User: The target is ribonuclease P protein component 4 from Methanocorpusculum labreanum, part of a tRNA-processing enzyme. Where does this antibody Fv sit on it?

Target: MAKAEKGVSAKKIAQERVDILFERAKEARDEPELSARYVSLAREMAMKQRVRLAHYHRRSFCPSCHAYFIPGTNLRVRIQHGKIIYTCGICGAVTRIPLNKKTESR

Starting Fv: VH: EVQLVQSGAEVKKPGASVKVSCKASGYSFLDFMLHWVRQAPGQGLEWIGGIVPINGRTFYRRKFQGRVTMTADTSTSTVYMELSSLRSEDTAVYYCARNERFRSSIAYWGQGTLVTVSS VL: DVQVTQSPSSLSASVGDRVTITCRSSESYDEDDDDNHLSWYLHKPGKAPQLLIYEASNRASGVPDRFSGSGSGTDFTLTISSLQPEDFATYYCQQSENVIVTFGQGTKVEIK

Predicted complex (target, then binder):
């Protein structure tokens, strides 16, 4: 009979499930309601287990309306003034991400 | 052609509730947020809140928090706004409206629904 | 919540006049053109509001050239270069922050 695992194991399991839910959201891209549901579940699990979302997961949905981004459909990406600009097609919210510029050594 | 068609005028007594519908057509219902805006007689436009039909997420102006409920029925492409505990100050024309793609500007408006609250 | 204040509350003007309406936001927005969330609307009794200007300075489809918008940061202006009979209406500016929408109190433009 296996003993109960420690809390570290619970966070690792939660992280794996978050990753799976985002993969399911991507796979369901042609079913927008289902993709949105997977994103909501992933966010809820991350909050409950205090798991930080990776940057690529955080950038896969709108931080305001929480819709799953589908490039070319509901996401517009631009680069302006040293920033990456994400615009949500559903609600119009804008997210600004600083560009990582390599520092040239001289 | 984008159309937002609202339910008809309503007369209510103080303390009652009203539920206004907004049926969307001419676009993909799940692709846009919908807003509710009102105008009381002699007053300006007042944003009440909005709803994101694809996931049901709602946003309410603080003034209306606790009195307003917005829902979406994706099978009929219809949004509802229910306002409870009505007061005479809630007498207004209520509009549903939609933002433009990739913008927060509100370009498409329903015809408006007059709600009258009187004793 | 962002607060938005228009000035003046009302004005009287004649056909052909140049009309200027200002809008001040309690929150500063960058001068970056793609960051601007300020819109202007026209509203007449018995009709739905009509979008005139989006992103501070862009005319909506079908809006005549006499309407122009400008401004950045906290201060924005709608200008009607030569007022026409159909322009007597109430005008609203609108800001958005994280999908929260705020309208100014309105400016009523009346026949002198």
């Amino acid at each position: 009979m296996a003993k109960a695992e420690k809390g570290v194991s619970a966070k690792k399991i939660a992280q794996e499930r978050v990753d799976i839910l985002f993969e399911r959201a991507k796979e369901a891209r042609d079913e927008p309601e289902l993709s949105a549901r997977y994103v909501s579940l992933a966010r809820e699990m991350a909050m409950k287990q205090r798991v930080r979302l990776a940057h690529y997961h955080r950038r896969s949905f709108c931080p305001s309306c929480h819709a799953y981004f589908i490039p070319g459909t509901n996401l517009r990406v631009r680069i302006q003034h040293g920033k990456i600009i994400y615009t949500c097609g559903i609600c119009g919210a804008v997210t600004r991400i600083p560009l990582n510029k390599k520092t040239e050594s001289r | 052609e984008v159309q937002l068609v609202q339910s008809g005028a309503e007369v209510k007594k103080p303390g009652a509730s009203v539920k206004v519908s907004c049926k969307a057509s001419g676009y993909s219902f799940l692709d846009f947020m919908l807003h509710w805006v009102r105008q009381a007689p002699g007053q300006g436009l007042e944003w009440i809140g909005g709803i994101v039909p694809i996931n049901g997420r709602t946003f309410y102006r603080r003034k209306f928090q606790g009195r307003v409920t917005m829902t979406a029925d994706t099978s009929t492409s219809t949004v509802y706004m229910e306002l409870s505990s009505l007061r005479s100050e809630d007498t207004a024309v209520y509009y549903c409206a939609r933002n433009e793609r990739f913008r927060s500007s509100i370009a498409y408006w329903g015809q408006g629904t007059l709600v009258t609250v009187s004793s | 919540d962002v607060q938005v204040t228009q000035s003046p509350s009302s004005l009287s003007a004649s056909v052909g006049d140049r009309v200027t309406i200002t809008c001040r936001s309690s929150e500063s927005y960058d001068e970056d053109d793609d960051d601007n969330h300020l819109s202007w609307y026209l509203h007449k009794p018995g009709k739905a509001p009509q979008l005139l200007i989006y992103e501070a300075s862009n005319r909506a489809s079908g809006v005549p050239d006499r309407f122009s918008g400008s401004g950045s940061g906290t201060d924005f202006t709608l200008t009607i270069s030569s007022l026409q009979p159909e322009d007597f209406a109430t005008y609203y500016c609108q800001q958005s922050e994280n999908v929260i929408v705020t309208f100014g109190q309105g400016t009523k433009v009346e026949i002198k």

Expert: It covers the loops around Cys65, Thr73 and Ile90, neighboring strands, and a helix at Pro32. All structures and binding effects here are predicted, not measured. H: and L: mark the binder's heavy and light chains, and target residues have no prefix. Numbering is sequential along each chain. The reference is the best design so far.

User: Is the mutant with H:Ile54 to Val, H:Arg101 to Pro and L:Asn98 to Gly a stronger or weaker binder than the start?

Expert: Neither; it is predicted to be about on par. Valine keeps Pro32 and trades Ala36 for Glu33. Proline loses arginine's hydrogen bond to the Thr73 backbone, suggesting that bond is dispensable.

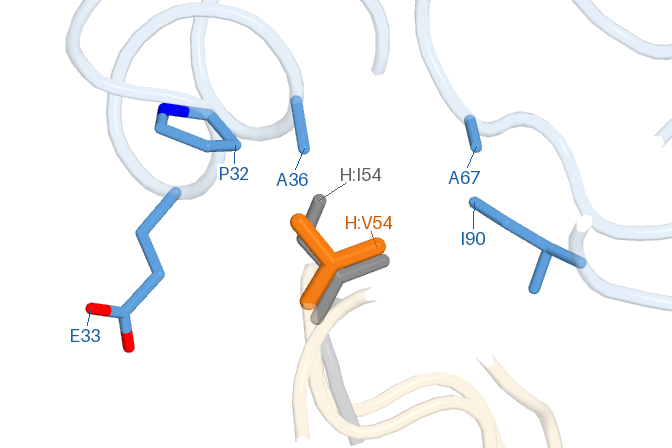
H:Ile54 to Val near Pro32, Glu33 and Ala36, with the old side chain gray, the new orange and target residues blue. In every panel, a dashed line is a polar contact in that particular model; the description keeps to bonds found in a majority of the models.

User: Do H:Ile54 to Met, H:Arg101 to Met and L:Asp35 to Glu weaken or strengthen binding?

Expert: They weaken predicted binding. H:Met54 additionally reaches Ala67 and Ile90, but the Thr73 bond goes, and the L:35 salt bridge moves from Arg96 to Arg78. No single cause is clear.

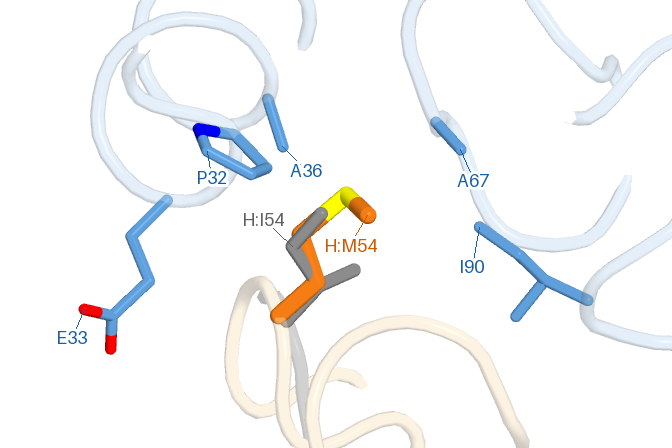
H:Ile54 to Met near Ala36, Ala67 and Ile90.

User: After H:Met33 to Tyr, H:Asn55 to Met and L:Asp34 to Trp, does the binder attach better?

Expert: No, less well in the model. H:Tyr33 preserves the backbone bond to Ile90, but H:55 loses its hydrogen bond to the Cys65 backbone and L:34 its salt bridge to Arg78. New nonpolar contacts apparently cannot compensate.

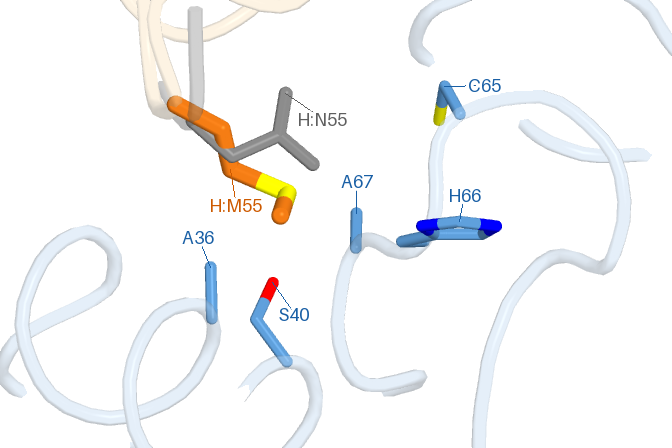
H:Asn55 to Met near Ala36, Cys65 and His66.

User: Would the mutant with H:Phe59 to Ser, H:Asn99 to Met and H:Arg103 to Gln outcompete the reference?

Expert: Plausibly not; the predictions look evenly matched. H:Asn99's bond to the Ile90 backbone disappears without evident cost, and the other two original residues only graze the target.

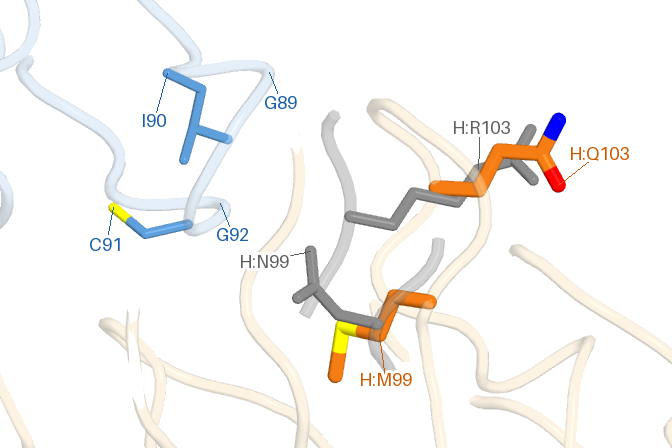
H:Asn99 to Met and H:Arg103 to Gln near Ile90 and Cys91.

User: Do H:Arg101 to Lys and L:Asp35 to Asn make a stronger or weaker binder?

Expert: Neither, by prediction. Lysine preserves the contacts with Thr73 and Gly89. L:Asn35 gives up the Arg96 salt bridge, but L:Glu31 forms one, so this acidic loop may cover its own losses.

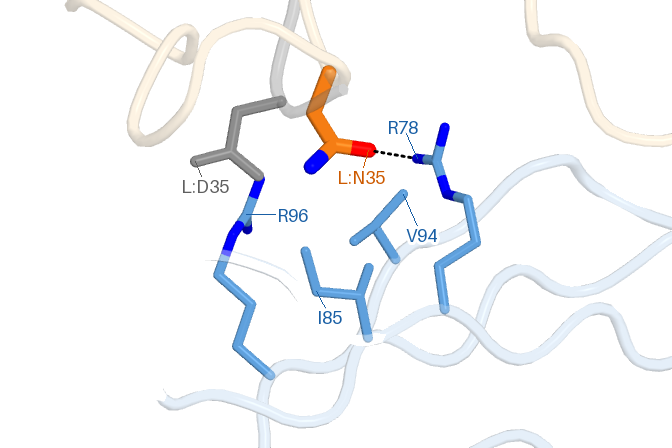
L:Asp35 to Asn near Arg78, Val94 and Arg96.

User: Do H:Asn55 to Leu, H:Arg101 to Ile and L:His37 to Trp weaken or strengthen binding?

Expert: They greatly weaken predicted binding. The mutant cannot be placed reliably, so its contacts are unknown. Leucine and isoleucine cannot supply the side-chain hydrogen bonds to Cys65 and Thr73, and tryptophan might crowd Val94.

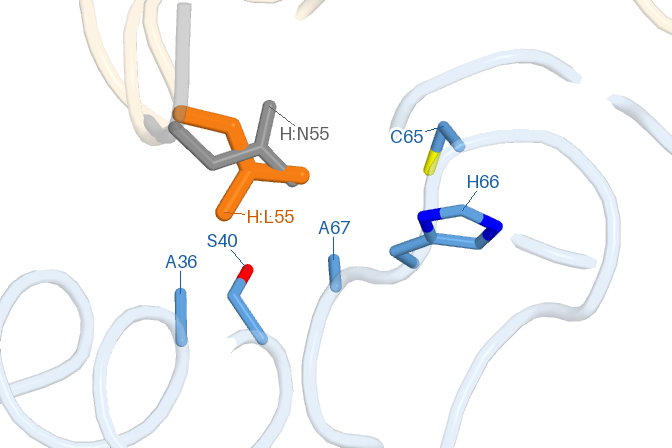
H:Asn55 to Leu, with Cys65 and His66.

User: After H:Arg101 to His, H:Phe102 to Ser and L:Asp34 to Arg, does it attach better?

Expert: No, it is predicted to attach far less well, with no trustworthy binding geometry. H:Phe102 normally lies across Asn74 to Arg76 and Thr87 to Gly89, a surface serine is too small to cover. L:Arg34 could also repel Arg78, the aspartate's partner.

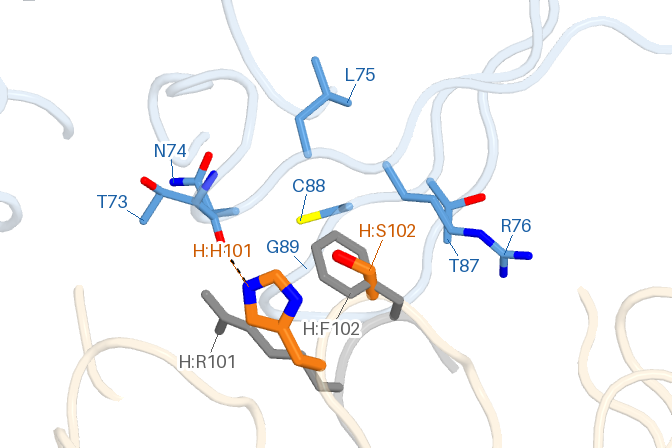
H:Phe102 to Ser and H:Arg101 to His, with Thr73, Arg76 and Gly89.

User: Would the mutant with H:Ile54 to Val, H:Arg101 to Lys and L:Asn58 to Thr outcompete the reference?

Expert: Yes, plausibly; predicted binding improves, and it replaces the start as the reference. Valine again meets Pro32 and Glu33, lysine keeps the Thr73 bond, and L:58 makes no lasting contact either way. Both heavy-chain mutations also occur in neutral mutants, so contacts leave the gain unexplained.

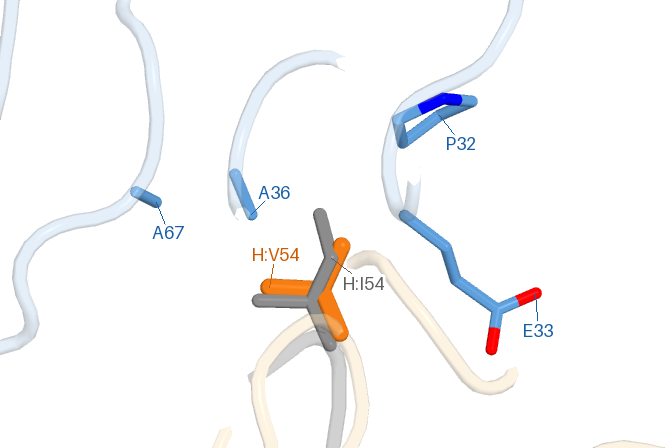
H:Ile54 to Val near Pro32 and Glu33.

User: Do H:Phe102 to Tyr, L:Asp35 to Asn and L:His37 to Tyr make a stronger or weaker binder than this new reference?

Expert: Neither; computed binding is similar. H:Tyr102 covers the same patch as phenylalanine. L:Tyr37 gains a hydrogen bond to Arg96, perhaps offsetting lost salt bridges to Arg96 and Arg78.

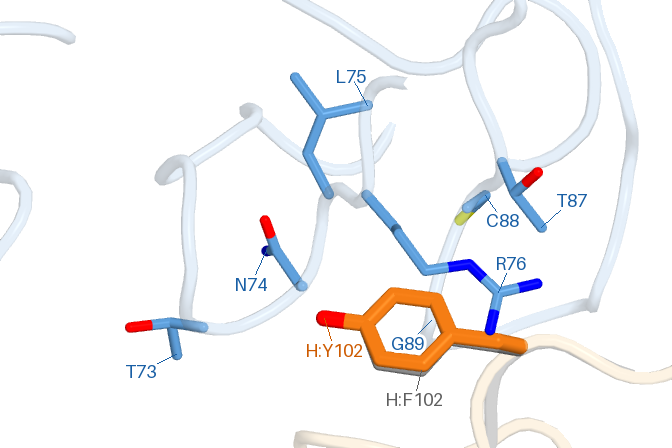
H:Phe102 to Tyr near Asn74, Arg76 and Gly89.

User: Do H:Arg57 to Gln, L:Asp32 to Glu and L:Asp34 to His weaken or strengthen binding?

Expert: They weaken it in the model. Glutamine holds His66 but loses arginine's Ser64 backbone bond and Cys65 contact, while L:His34 drops the Arg78 salt bridge. L:Glu32 leaves His81 to pair with Lys83 and Arg96, apparently too little to compensate.

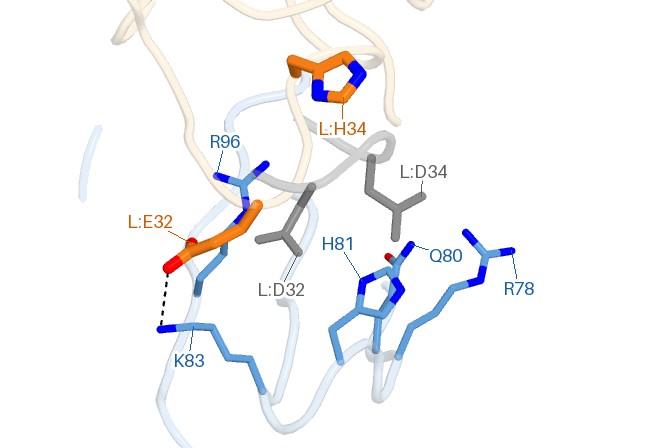
L:Asp32 to Glu and L:Asp34 to His near Arg78, Lys83 and Arg96.

User: After H:Asp31 to Asn, H:Phe102 to Tyr and L:Glu31 to Asp, does it attach better?

Expert: Yes, slightly, by prediction, and all three carry forward. L:Asp31 pairs with Arg96, where glutamate has no stable partner, and H:Asn31 newly brushes Thr73. Tyrosine retains the ring's packing without the Gly89 backbone bond. The salt bridge may help, but its effect is not isolated.

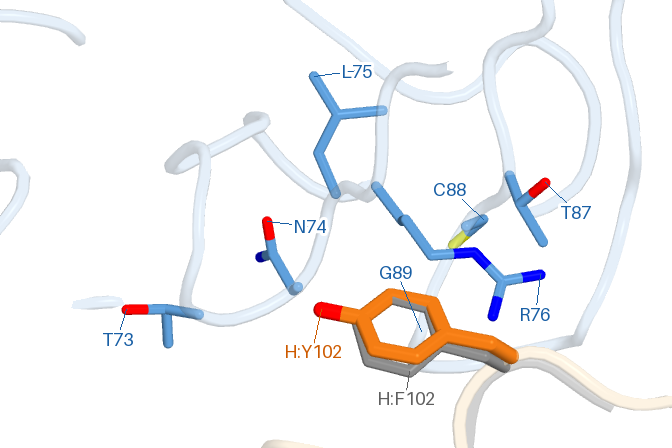
H:Phe102 to Tyr near Leu75, Thr87 and Gly89.

User: Would the mutant with H:Tyr102 to Phe and L:Val99 to Leu outcompete that reference?

Expert: Plausibly not; they are modelled as evenly matched. Phenylalanine regains the Gly89 bond, and leucine reaches beyond Cys91 to Ser64 and Cys65, while H:Met33 loses Cys91.

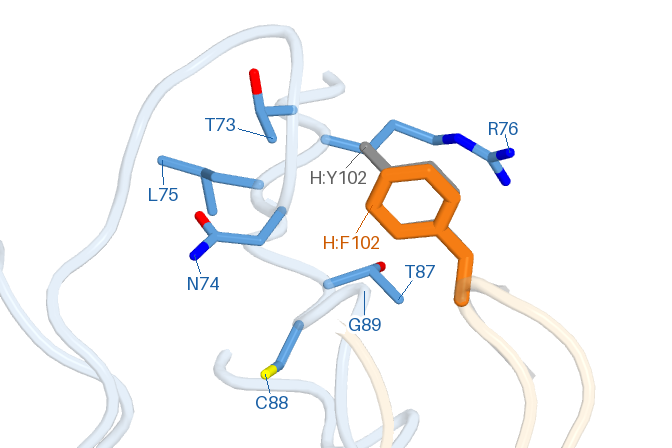
H:Tyr102 to Phe near Arg76 and Gly89.

User: Do H:Asn31 to Asp and L:Val101 to Leu make a stronger or weaker binder?

Expert: Neither; expected binding is about the same. H:31 only skims Gly89 and Ile90 in either form, and neither L:101 side chain engages the target consistently.

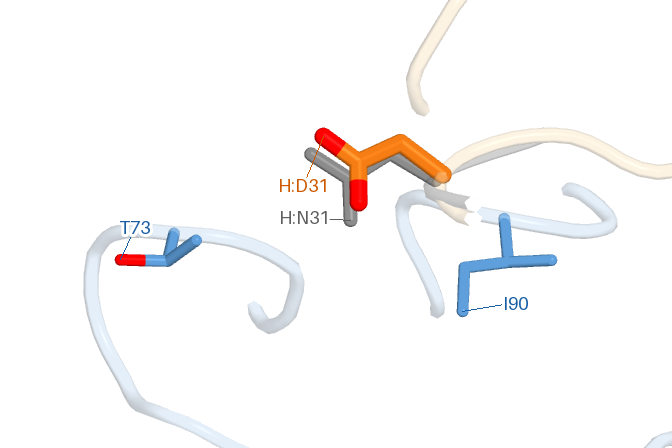
H:Asn31 to Asp near Thr73 and Ile90.

User: Do H:Asn31 to Asp, H:Tyr102 to Phe and L:Asn98 to Gly weaken or strengthen binding?

Expert: They weaken predicted binding, although each also appears in a neutral mutant. The Gly89 bond returns, but H:Met33 loses its packing against Ile90 and Cys91, and H:Val52 leaves Cys65. Together, the mutations may loosen the central fit.

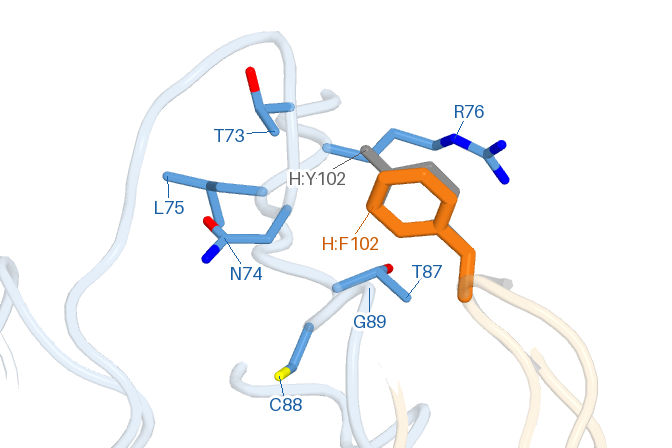
H:Tyr102 to Phe near Asn74, Cys88 and Gly89.

User: After H:Ser104 to Arg and L:Val99 to Leu, does it attach better?

Expert: Yes, slightly better in the model, and both are kept. Serine has no regular partner, whereas the longer arginine hydrogen-bonds to the Gly92 backbone. Leucine again adds Ser64 and Cys65. Its earlier mutant is neutral, which hints at arginine, but neither is tested alone.

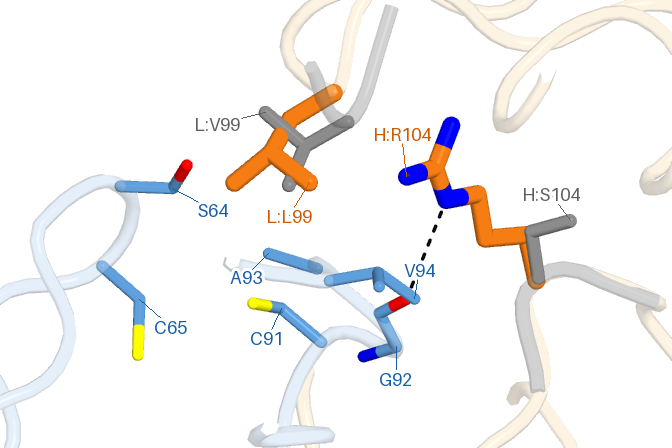
L:Val99 to Leu and H:Ser104 to Arg near Ser64, Cys65 and Gly92.

User: Which design is best overall?

Expert: This last one, predicted to bind far better than the start. It carries H:Asn31, H:Val54, H:Lys101, H:Tyr102, H:Arg104, L:Asp31, L:Thr58 and L:Leu99.

Final Fv: VH: EVQLVQSGAEVKKPGASVKVSCKASGYSFLNFMLHWVRQAPGQGLEWIGGIVPVNGRTFYRRKFQGRVTMTADTSTSTVYMELSSLRSEDTAVYYCARNEKYRRSIAYWGQGTLVTVSS VL: DVQVTQSPSSLSASVGDRVTITCRSSESYDDDDDDNHLSWYLHKPGKAPQLLIYEASTRASGVPDRFSGSGSGTDFTLTISSLQPEDFATYYCQQSENLIVTFGQGTKVEIK

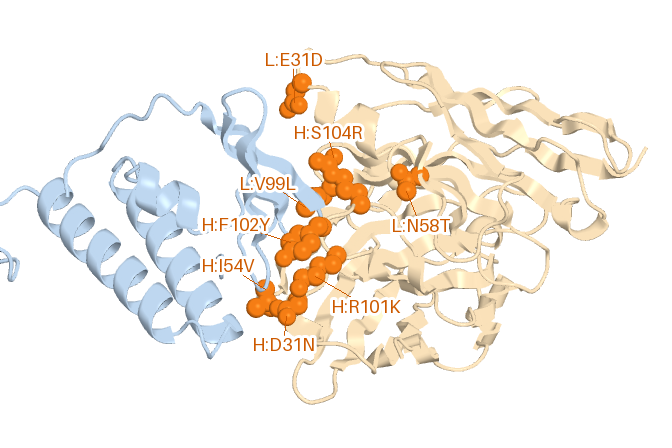
The final complex, target pale blue and binder pale orange, with side chains that differ from the start as orange spheres.

User: What does this target want from a binder?

Expert: The predictions favor an aromatic ring at H:102, either Phe or Tyr, and side chains that hydrogen-bond to exposed loop backbone: H:Asn55 to Cys65, H:Arg57 to Ser64 and possibly H:Arg104 to Gly92. Lys or Arg at H:101 reaches Thr73, though that bond seems optional.

They also favor modest nonpolar residues, with H:Val54 against the helix, H:Met33 at Ile90, and H:Val52 and L:Leu99 at Cys65. An acidic loop from L:30 to L:35 suits Arg78, Lys83 and Arg96, although the pairings shift.

They argue against shrinking H:102, making H:55 hydrophobic, shortening H:57 or removing the acid at L:34. Each warning comes from combined mutations, so the individual blame is an inference.